# Mutating a minibinder against a Uma2 family endonuclease

The target is a Uma2 family endonuclease from Ruminococcus.

Target sequence: MNNTAQNIPRMTAEEYFRQTAGTTQPQELLEGVIVDQAAPSIRHQSIVGALYSELRQFIKASGGSCRPFAAPTDVRLDDYNVVQPDVFITCDPNKLTEQYLDGAPDFVCEIVSSNRSDDYIRKLYLYQISGVREYWIIDPFQKRTLVYFFDEGNHPEIYTFDTPIPVRIWDGKLSITVEELEMR

Starting binder sequence: MIENIDFSGMSDEELEKFIIDLYEKFEGDPTEEEIKLLYSFSLFLAKNKSAYRLFFDVMNRLEQ

Computed backbone of the complex, before any changes:
Amino acid sequence: MNNTAQNIPRMTAEEYFRQTAGTTQPQELLEGVIVDQAAPSIRHQSIVGALYSELRQFIKASGGSCRPFAAPTDVRLDDYNVVQPDVFITCDPNKLTEQYLDGAPDFVCEIVSSNRSDDYIRKLYLYQISGVREYWIIDPFQKRTLVYFFDEGNHPEIYTFDTPIPVRIWDGKLSITVEELEMR
Amino acid sequence: MIENIDFSGMSDEELEKFIIDLYEKFEGDPTEEEIKLLYSFSLFLAKNKSAYRLFFDVMNRLEQ
Repeated sequence: MNNTAQNIPRMTAEEYFRQTAGTTQPQELLEGVIVDQAAPSIRHQSIVGALYSELRQFIKASGGSCRPFAAPTDVRLDDYNVVQPDVFITCDPNKLTEQYLDGAPDFVCEIVSSNRSDDYIRKLYLYQISGVREYWIIDPFQKRTLVYFFDEGNHPEIYTFDTPIPVRIWDGKLSITVEELEMR
Repeated sequence: MIENIDFSGMSDEELEKFIIDLYEKFEGDPTEEEIKLLYSFSLFLAKNKSAYRLFFDVMNRLEQ
């Protein structure tokens, strides 16, 4: 089916994985366009690590089967979108391949860096349409966290860094206070 | 309520201006109402392929 592929100007996820095999540059594929990732700050990485640790500790303590990951871990959302979320959780082991998650995570968190509009605008749409259940945007510059829980379709909840945020995929059995993540 | 904006009644030019204005606000310090407006717009995009294609093209130009 030659003519269908020739009429699509965008790179597929399959082509993307082939082109980036063996590279170490952090990149994403967004609607068929390769986007380079900005170099993270120490603060960014500190929040990523602390959040990942809190999520992993809760999963172990609760006996749950969900699995947490941090960038750089590829997530194939669809044929034209491959992302590397800062932190994500999957509770569906059938989505795990050796090289990437094949499908939407249950939980995604992005910590804002230099590409602010991607996290707030483009990623919101992509995570919503791909089937992510819960999406957090932690913004260290504005000192707030936006929380989207797509299962209910409600407007986002906005938290200050000193306010506990219930993790909605677990019905609030775990709460995260972003200020405490930074104090480590 | 700002959530009553009729996106489906906008021309492509009006949508493009709206997208650019949103991008600029989120480069800065968007208000709570602007954050809610973005979610309403995201819901509209999920239901309107031509609007989503315009959105994607505009965002790619802005991120270049």

All structures and effects on binding described here are computational predictions, not measurements.

## K36Q

Would K36Q change how the starting design, our first template, binds the target?

Result: Yes, it is predicted to bind more weakly, so the template stays. Binder Lys36, in helix 2, rests against target His155. Glutamine keeps that contact and reaches target Pro156, hydrogen bonding to its backbone, while binder Phe56 loses target Leu30. The local gains do not explain the decline; the lost positive charge or the distant contact may matter.

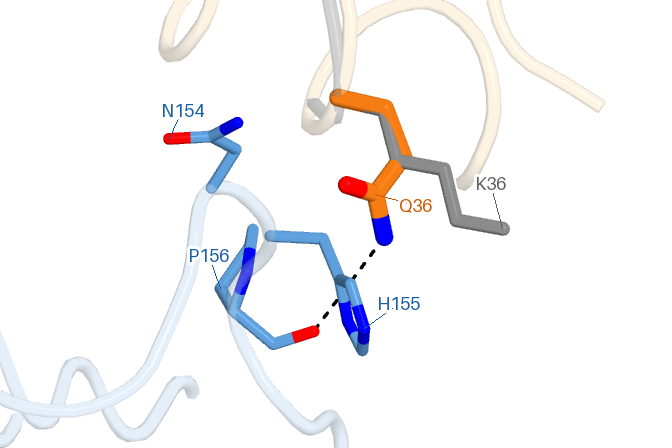
K36Q is shown with the old side chain gray, the new one orange, and target Asn154, His155 and Pro156 blue. Only one of the repeated predictions is pictured each time, with dashes for its possible hydrogen bonds; the description keeps to bonds found in a majority of the models.

## F26E

Is the F26E variant expected to keep, gain or lose binding?

Result: It is expected to lose a great deal and is discarded. Binder Phe26, in helix 1, lies against target Tyr120 and Ile121. The glutamate cannot be placed reliably, but a charged group probably suits this hydrophobic patch poorly.

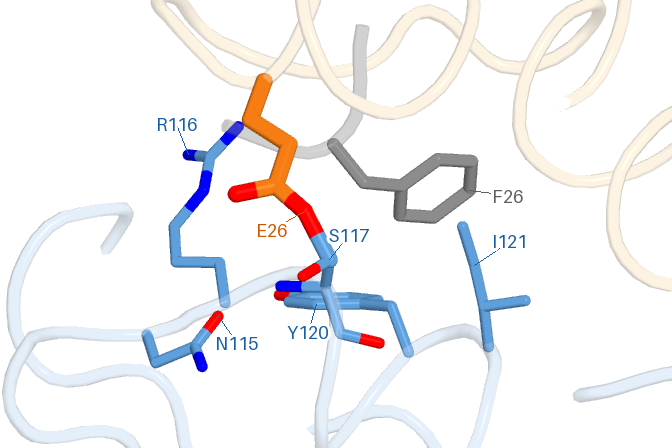
F26E is shown with target Asn115, Arg116, Ser117, Tyr120 and Ile121.

## K36R/L38M/S40D

If the template acquires K36R/L38M/S40D, which way does binding move?

Result: Upward, by prediction, and this variant becomes the template. All three mutations lie in helix 2. Binder Arg36 retains lysine's charge and contact with target His155, adding a hydrogen bond. Binder Asp40 also hydrogen bonds to that histidine, which serine only grazes. Binder Met38, like leucine, meets target Ile121 and Leu124.

Elsewhere, hydrogen bonds form from the binder's Phe26 backbone to target Arg116 and from binder Tyr39 to the target's Gly153 backbone, while binder Arg53 nears the similarly charged target Arg10. Better engagement of the histidine may explain the gain, but no mutation can be credited alone.

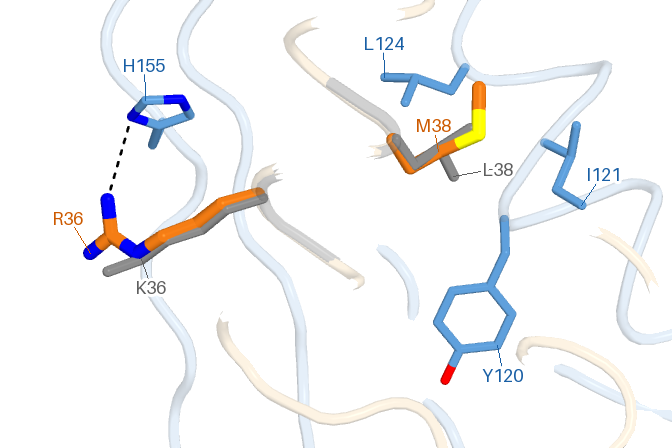
L38M and K36R are shown with target Tyr120, Ile121, Leu124 and His155.

## Y39H

Would Y39H make the binder hold the target any differently?

Result: Yes, far more weakly in the prediction, so tyrosine stays. Binder Tyr39, in helix 2, spreads across target Tyr148, Phe150 and the loop from Gly153 to Pro156. Histidine loses target Phe150 and Gly153, and the hydrogen bond shifts to the target's Asn154 backbone. The smaller ring probably cannot span this site.

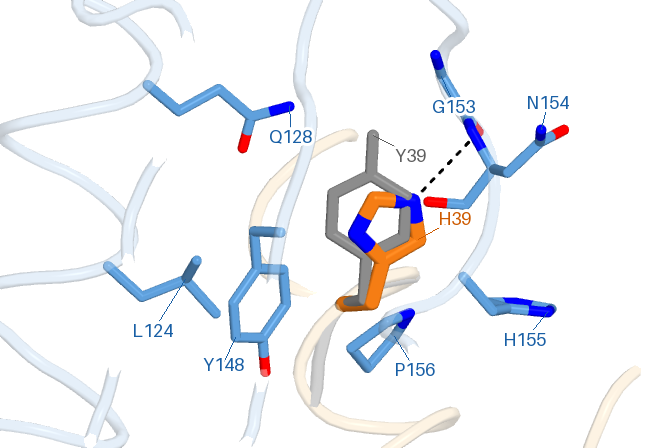
Y39H is shown with target Tyr148, Gly153, Asn154, His155 and Pro156.

## Y23K

Should we expect Y23K to keep, gain or lose binding?

Result: It is expected to keep about the same binding, and the template is unchanged. In binder helix 1, lysine touches target Ser117 just as tyrosine does. The backbones of binder Phe26 and Gly28 lose their hydrogen bonds to target Arg116, apparently at little cost.

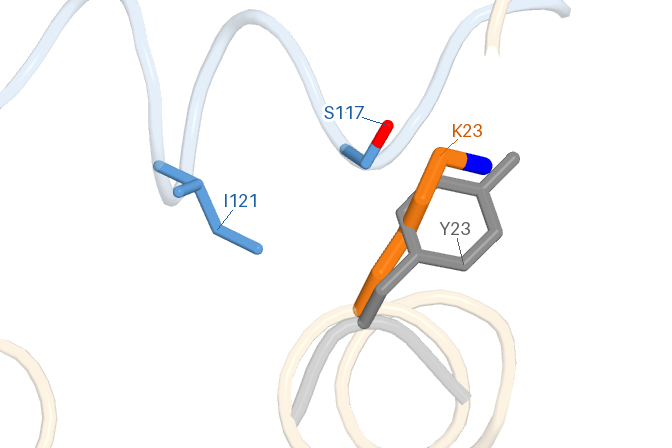
Y23K is shown with target Ser117 and Ile121.

## E27D/Y39Q/E63D

In which direction would E27D/Y39Q/E63D move binding?

Result: Downward, as modelled, so none is retained. Binder Gln39 hydrogen bonds to target Gln128 and the Asn154 backbone, but lacks tyrosine's contacts with target Phe150 and Gly153. In helix 1, binder Asp27 makes a backbone hydrogen bond to target Arg116, which glutamate only brushes. In helix 3, binder Asp63 trades glutamate's hydrogen bonds to target Asn115 and Ser117 for a salt bridge with target Arg122. Binder Arg36 also loses its hydrogen bond to target His155. Given Y39H, the missing tyrosine is a plausible cause, though it is not isolated here.

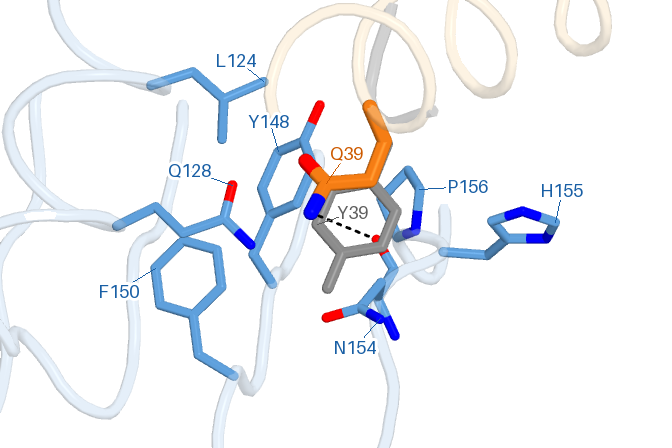
Y39Q is shown with target Gln128, Tyr148, Phe150, Asn154 and His155.

## Y52A

Would the Y52A variant bind any differently from the template?

Result: Yes, it is predicted to bind more strongly and becomes the template. Binder Tyr52, in helix 3, contacts target Glu31 and Tyr125, hydrogen bonding to the glutamate. Alanine keeps only the latter contact, Tyr125, and the binder's Phe26 backbone loses its bond to target Arg116. These losses do not explain the gain. Perhaps a small side chain lets the helix settle more comfortably.

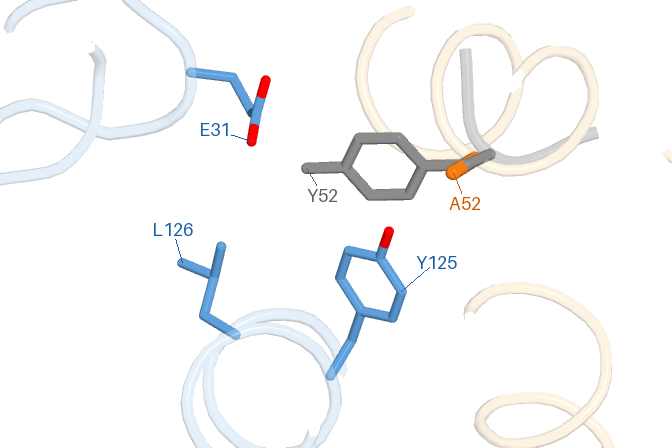
Y52A is shown with target Glu31, Tyr125 and Leu126.

## G28Q/L45W/A46Y

Is G28Q/L45W/A46Y likely to preserve, strengthen or weaken binding?

Result: It is predicted to weaken binding greatly and is dropped. Binder Gly28, in a loop, makes a backbone hydrogen bond to target Arg116; glutamine loses it and only skims target Gln142. In helix 2, binder Trp45 meets target Tyr125 as leucine does, while binder Tyr46 presses against target Gln128 and Ile129, where alanine makes little contact. Binder Glu63 gains a salt bridge with target Arg122. Crowding by the large rings or loss of glycine's backbone freedom could be responsible.

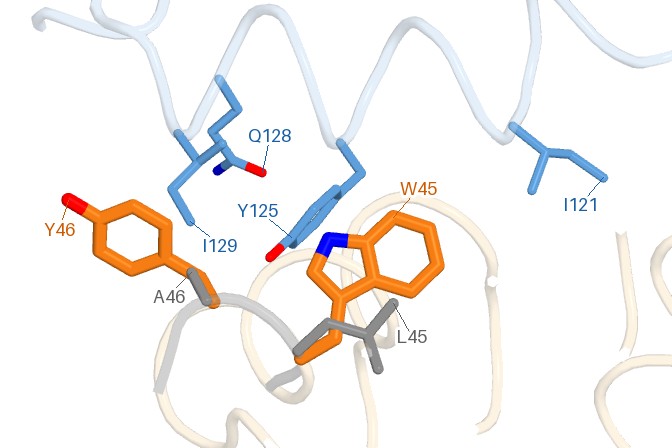
A46Y and L45W are shown with target Ile121, Tyr125, Gln128 and Ile129.

## Y39E

If the template takes on Y39E, where does binding go?

Result: Sharply downward, by prediction, so tyrosine remains. Binder Glu39 hydrogen bonds to target Asn154 and His155 but loses target Phe150, Gly153 and Pro156. Binder helix 1 gains contacts with target Ser117 and Ile121, whereas binder Glu32 and Ile35 leave target Ile158, and binder Pro30 loses its backbone bond to target Arg144. As with histidine and glutamine, new hydrogen bonds seem a poor substitute for tyrosine's broad ring.

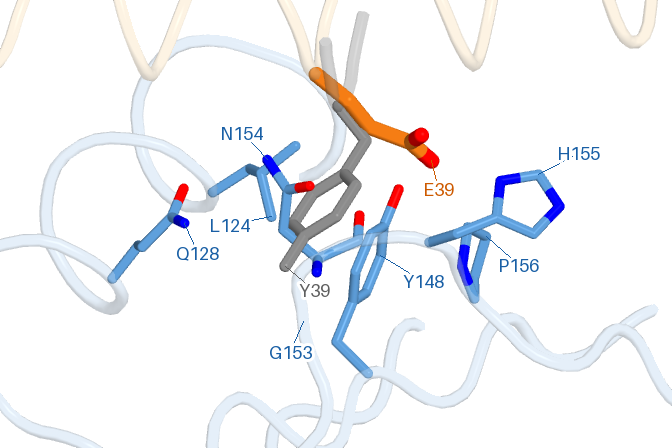
Y39E is shown with target Tyr148, Gly153, Asn154, His155 and Pro156.

## Y23H

Would Y23H alter how well the binder holds the target?

Result: No, predicted binding is essentially unchanged, and the template stands. Binder His23 hydrogen bonds to target Ser117 where tyrosine rests against it, and binder Glu27 gains contact with the same serine. Together with Y23K, this suggests a tolerant position.

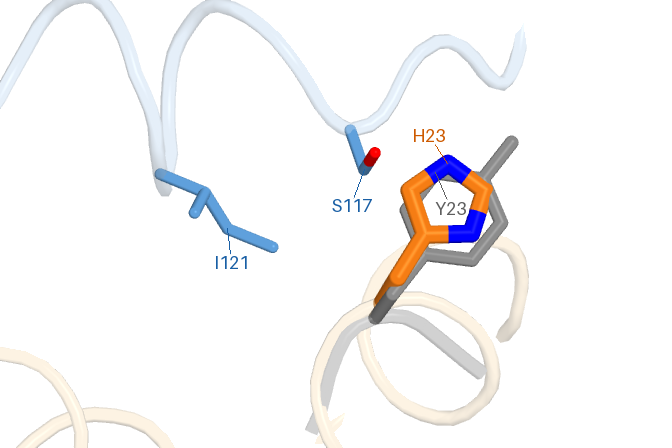
Y23H is shown with target Ser117 and Ile121.

## F55L

Is the F55L variant expected to keep, gain or lose binding?

Result: It is expected to gain binding and becomes the template. Binder Phe55, in helix 3, touches target Ile121 and Arg122; leucine touches only the isoleucine. Meanwhile, binder Met59 reaches target Ser117, and binder Glu63 forms a salt bridge with target Arg122. A smaller hydrophobic residue may allow the rest of the helix to fit better.

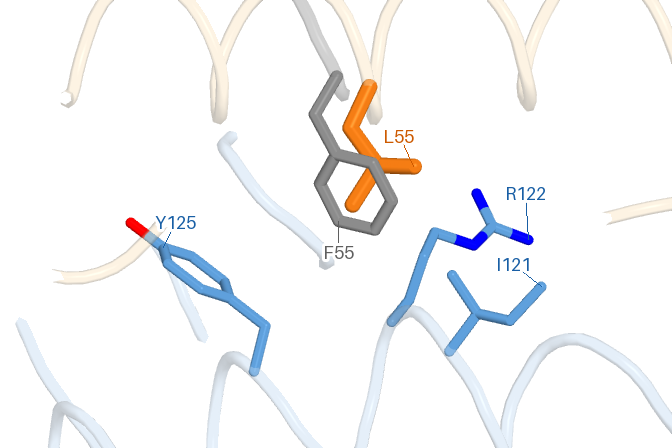
F55L is shown with target Ile121, Arg122 and Tyr125.

## E63F

Which way would binding move with E63F?

Result: Predicted binding stays about flat, and glutamate is retained. Binder Glu63 pairs with target Arg122 but also sits near the negatively charged target Asp118. Phenylalanine lies against both and against target Asn115. New packing and relief of repulsion may offset the lost salt bridge.

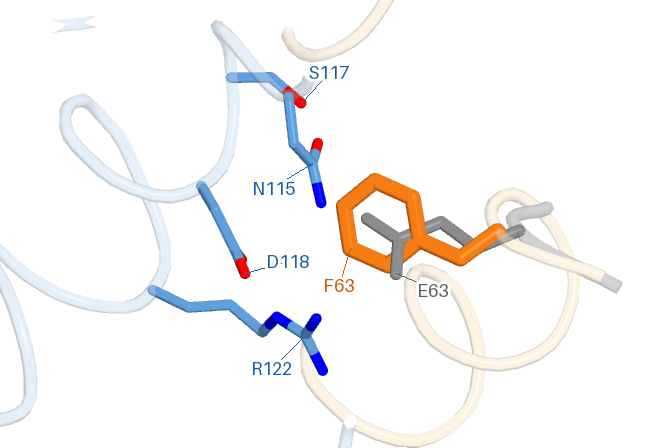
E63F is shown with target Asn115, Ser117, Asp118 and Arg122.

## N60D

Would N60D leave binding any different from the template's?

Result: No, computed binding is about the same, so asparagine stays. Binder Asn60, in helix 3, hydrogen bonds to target Arg122, and aspartate turns this into a salt bridge. The cost of stripping water from a charged group may cancel the added attraction.

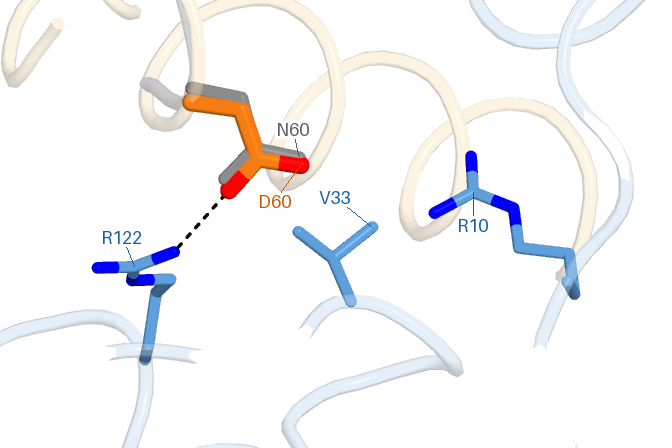
N60D is shown with target Arg10, Val33 and Arg122.

## L22F/Y23L/P30N

Should L22F/Y23L/P30N keep, gain or lose binding?

Result: It is predicted to lose binding heavily and is set aside. In helix 1, binder Phe22 contacts target Ile121 more fully than leucine does, while binder Leu23 scarcely reaches target Ser117, tyrosine's partner. Binder Asn30 preserves proline's backbone bond to target Arg144. However, binder Glu27 loses its hydrogen bonds to target Ser117, and binder Asp29 loses its salt bridge with target Arg144. Removing proline may loosen the loop, though the three mutations' effects cannot be separated.

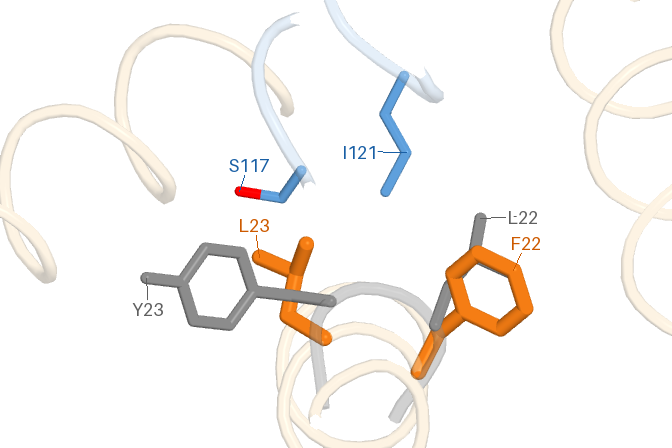
Y23L and L22F are shown with target Ser117 and Ile121.

## E63N

If the template acquires E63N, which direction does binding take?

Result: Neither, as modelled, and the template stays. Binder Asn63 gives up the salt bridge with target Arg122 but hydrogen bonds to target Asp118, whose charge repels glutamate. As with E63F, the gain and loss appear to balance.

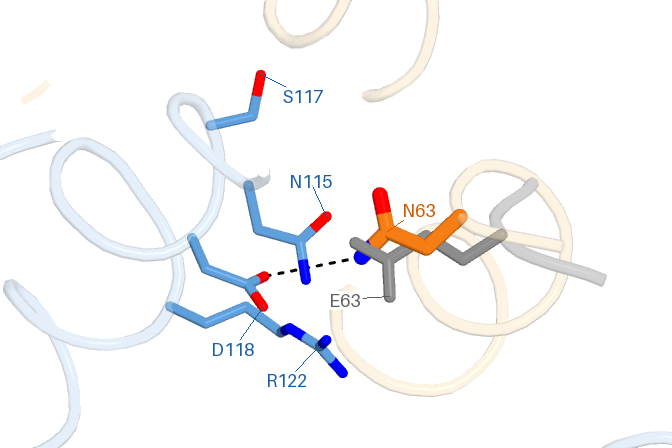
E63N is shown with target Asn115, Ser117, Asp118 and Arg122.

## K36R/L38M/S40D/Y52A/F55L

The best design carries these five mutations. Its interface is modelled with confidence, and it is predicted to bind far better than the starting design.

Final sequence: MIENIDFSGMSDEELEKFIIDLYEKFEGDPTEEEIRLMYDFSLFLAKNKSAARLLFDVMNRLEQ

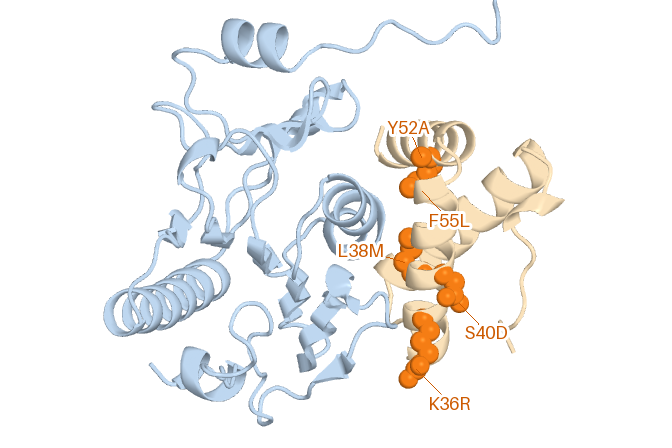
The final complex shows the target pale blue, the binder pale orange and the side chains that differ from the start as orange spheres.

## What this target wants from a binder

The predictions favor two aromatic anchors on the binder: Phe26 against target Tyr120 and Ile121, and Tyr39 across target Tyr148, Phe150 and the Gly153 to Pro156 loop. As a set, they also favor binder Arg36 and Asp40 beside target His155, with hydrophobic binder Met38 on target Ile121 and Leu124.

In binder helix 3, they favor smaller nonpolar side chains, with Ala52 on target Tyr125 and Leu55 on target Ile121. Binder positions 23, 60 and 63 tolerate the single mutations tried.

The predictions argue against replacing either anchor with a smaller polar or charged residue, or putting glutamine at binder position 36. More tentatively, because these mutations come in groups, they discourage bulky rings at binder positions 45 and 46 and replacing the binder loop's Gly28 or Pro30. An extra hydrogen bond or salt bridge does not by itself ensure stronger predicted binding.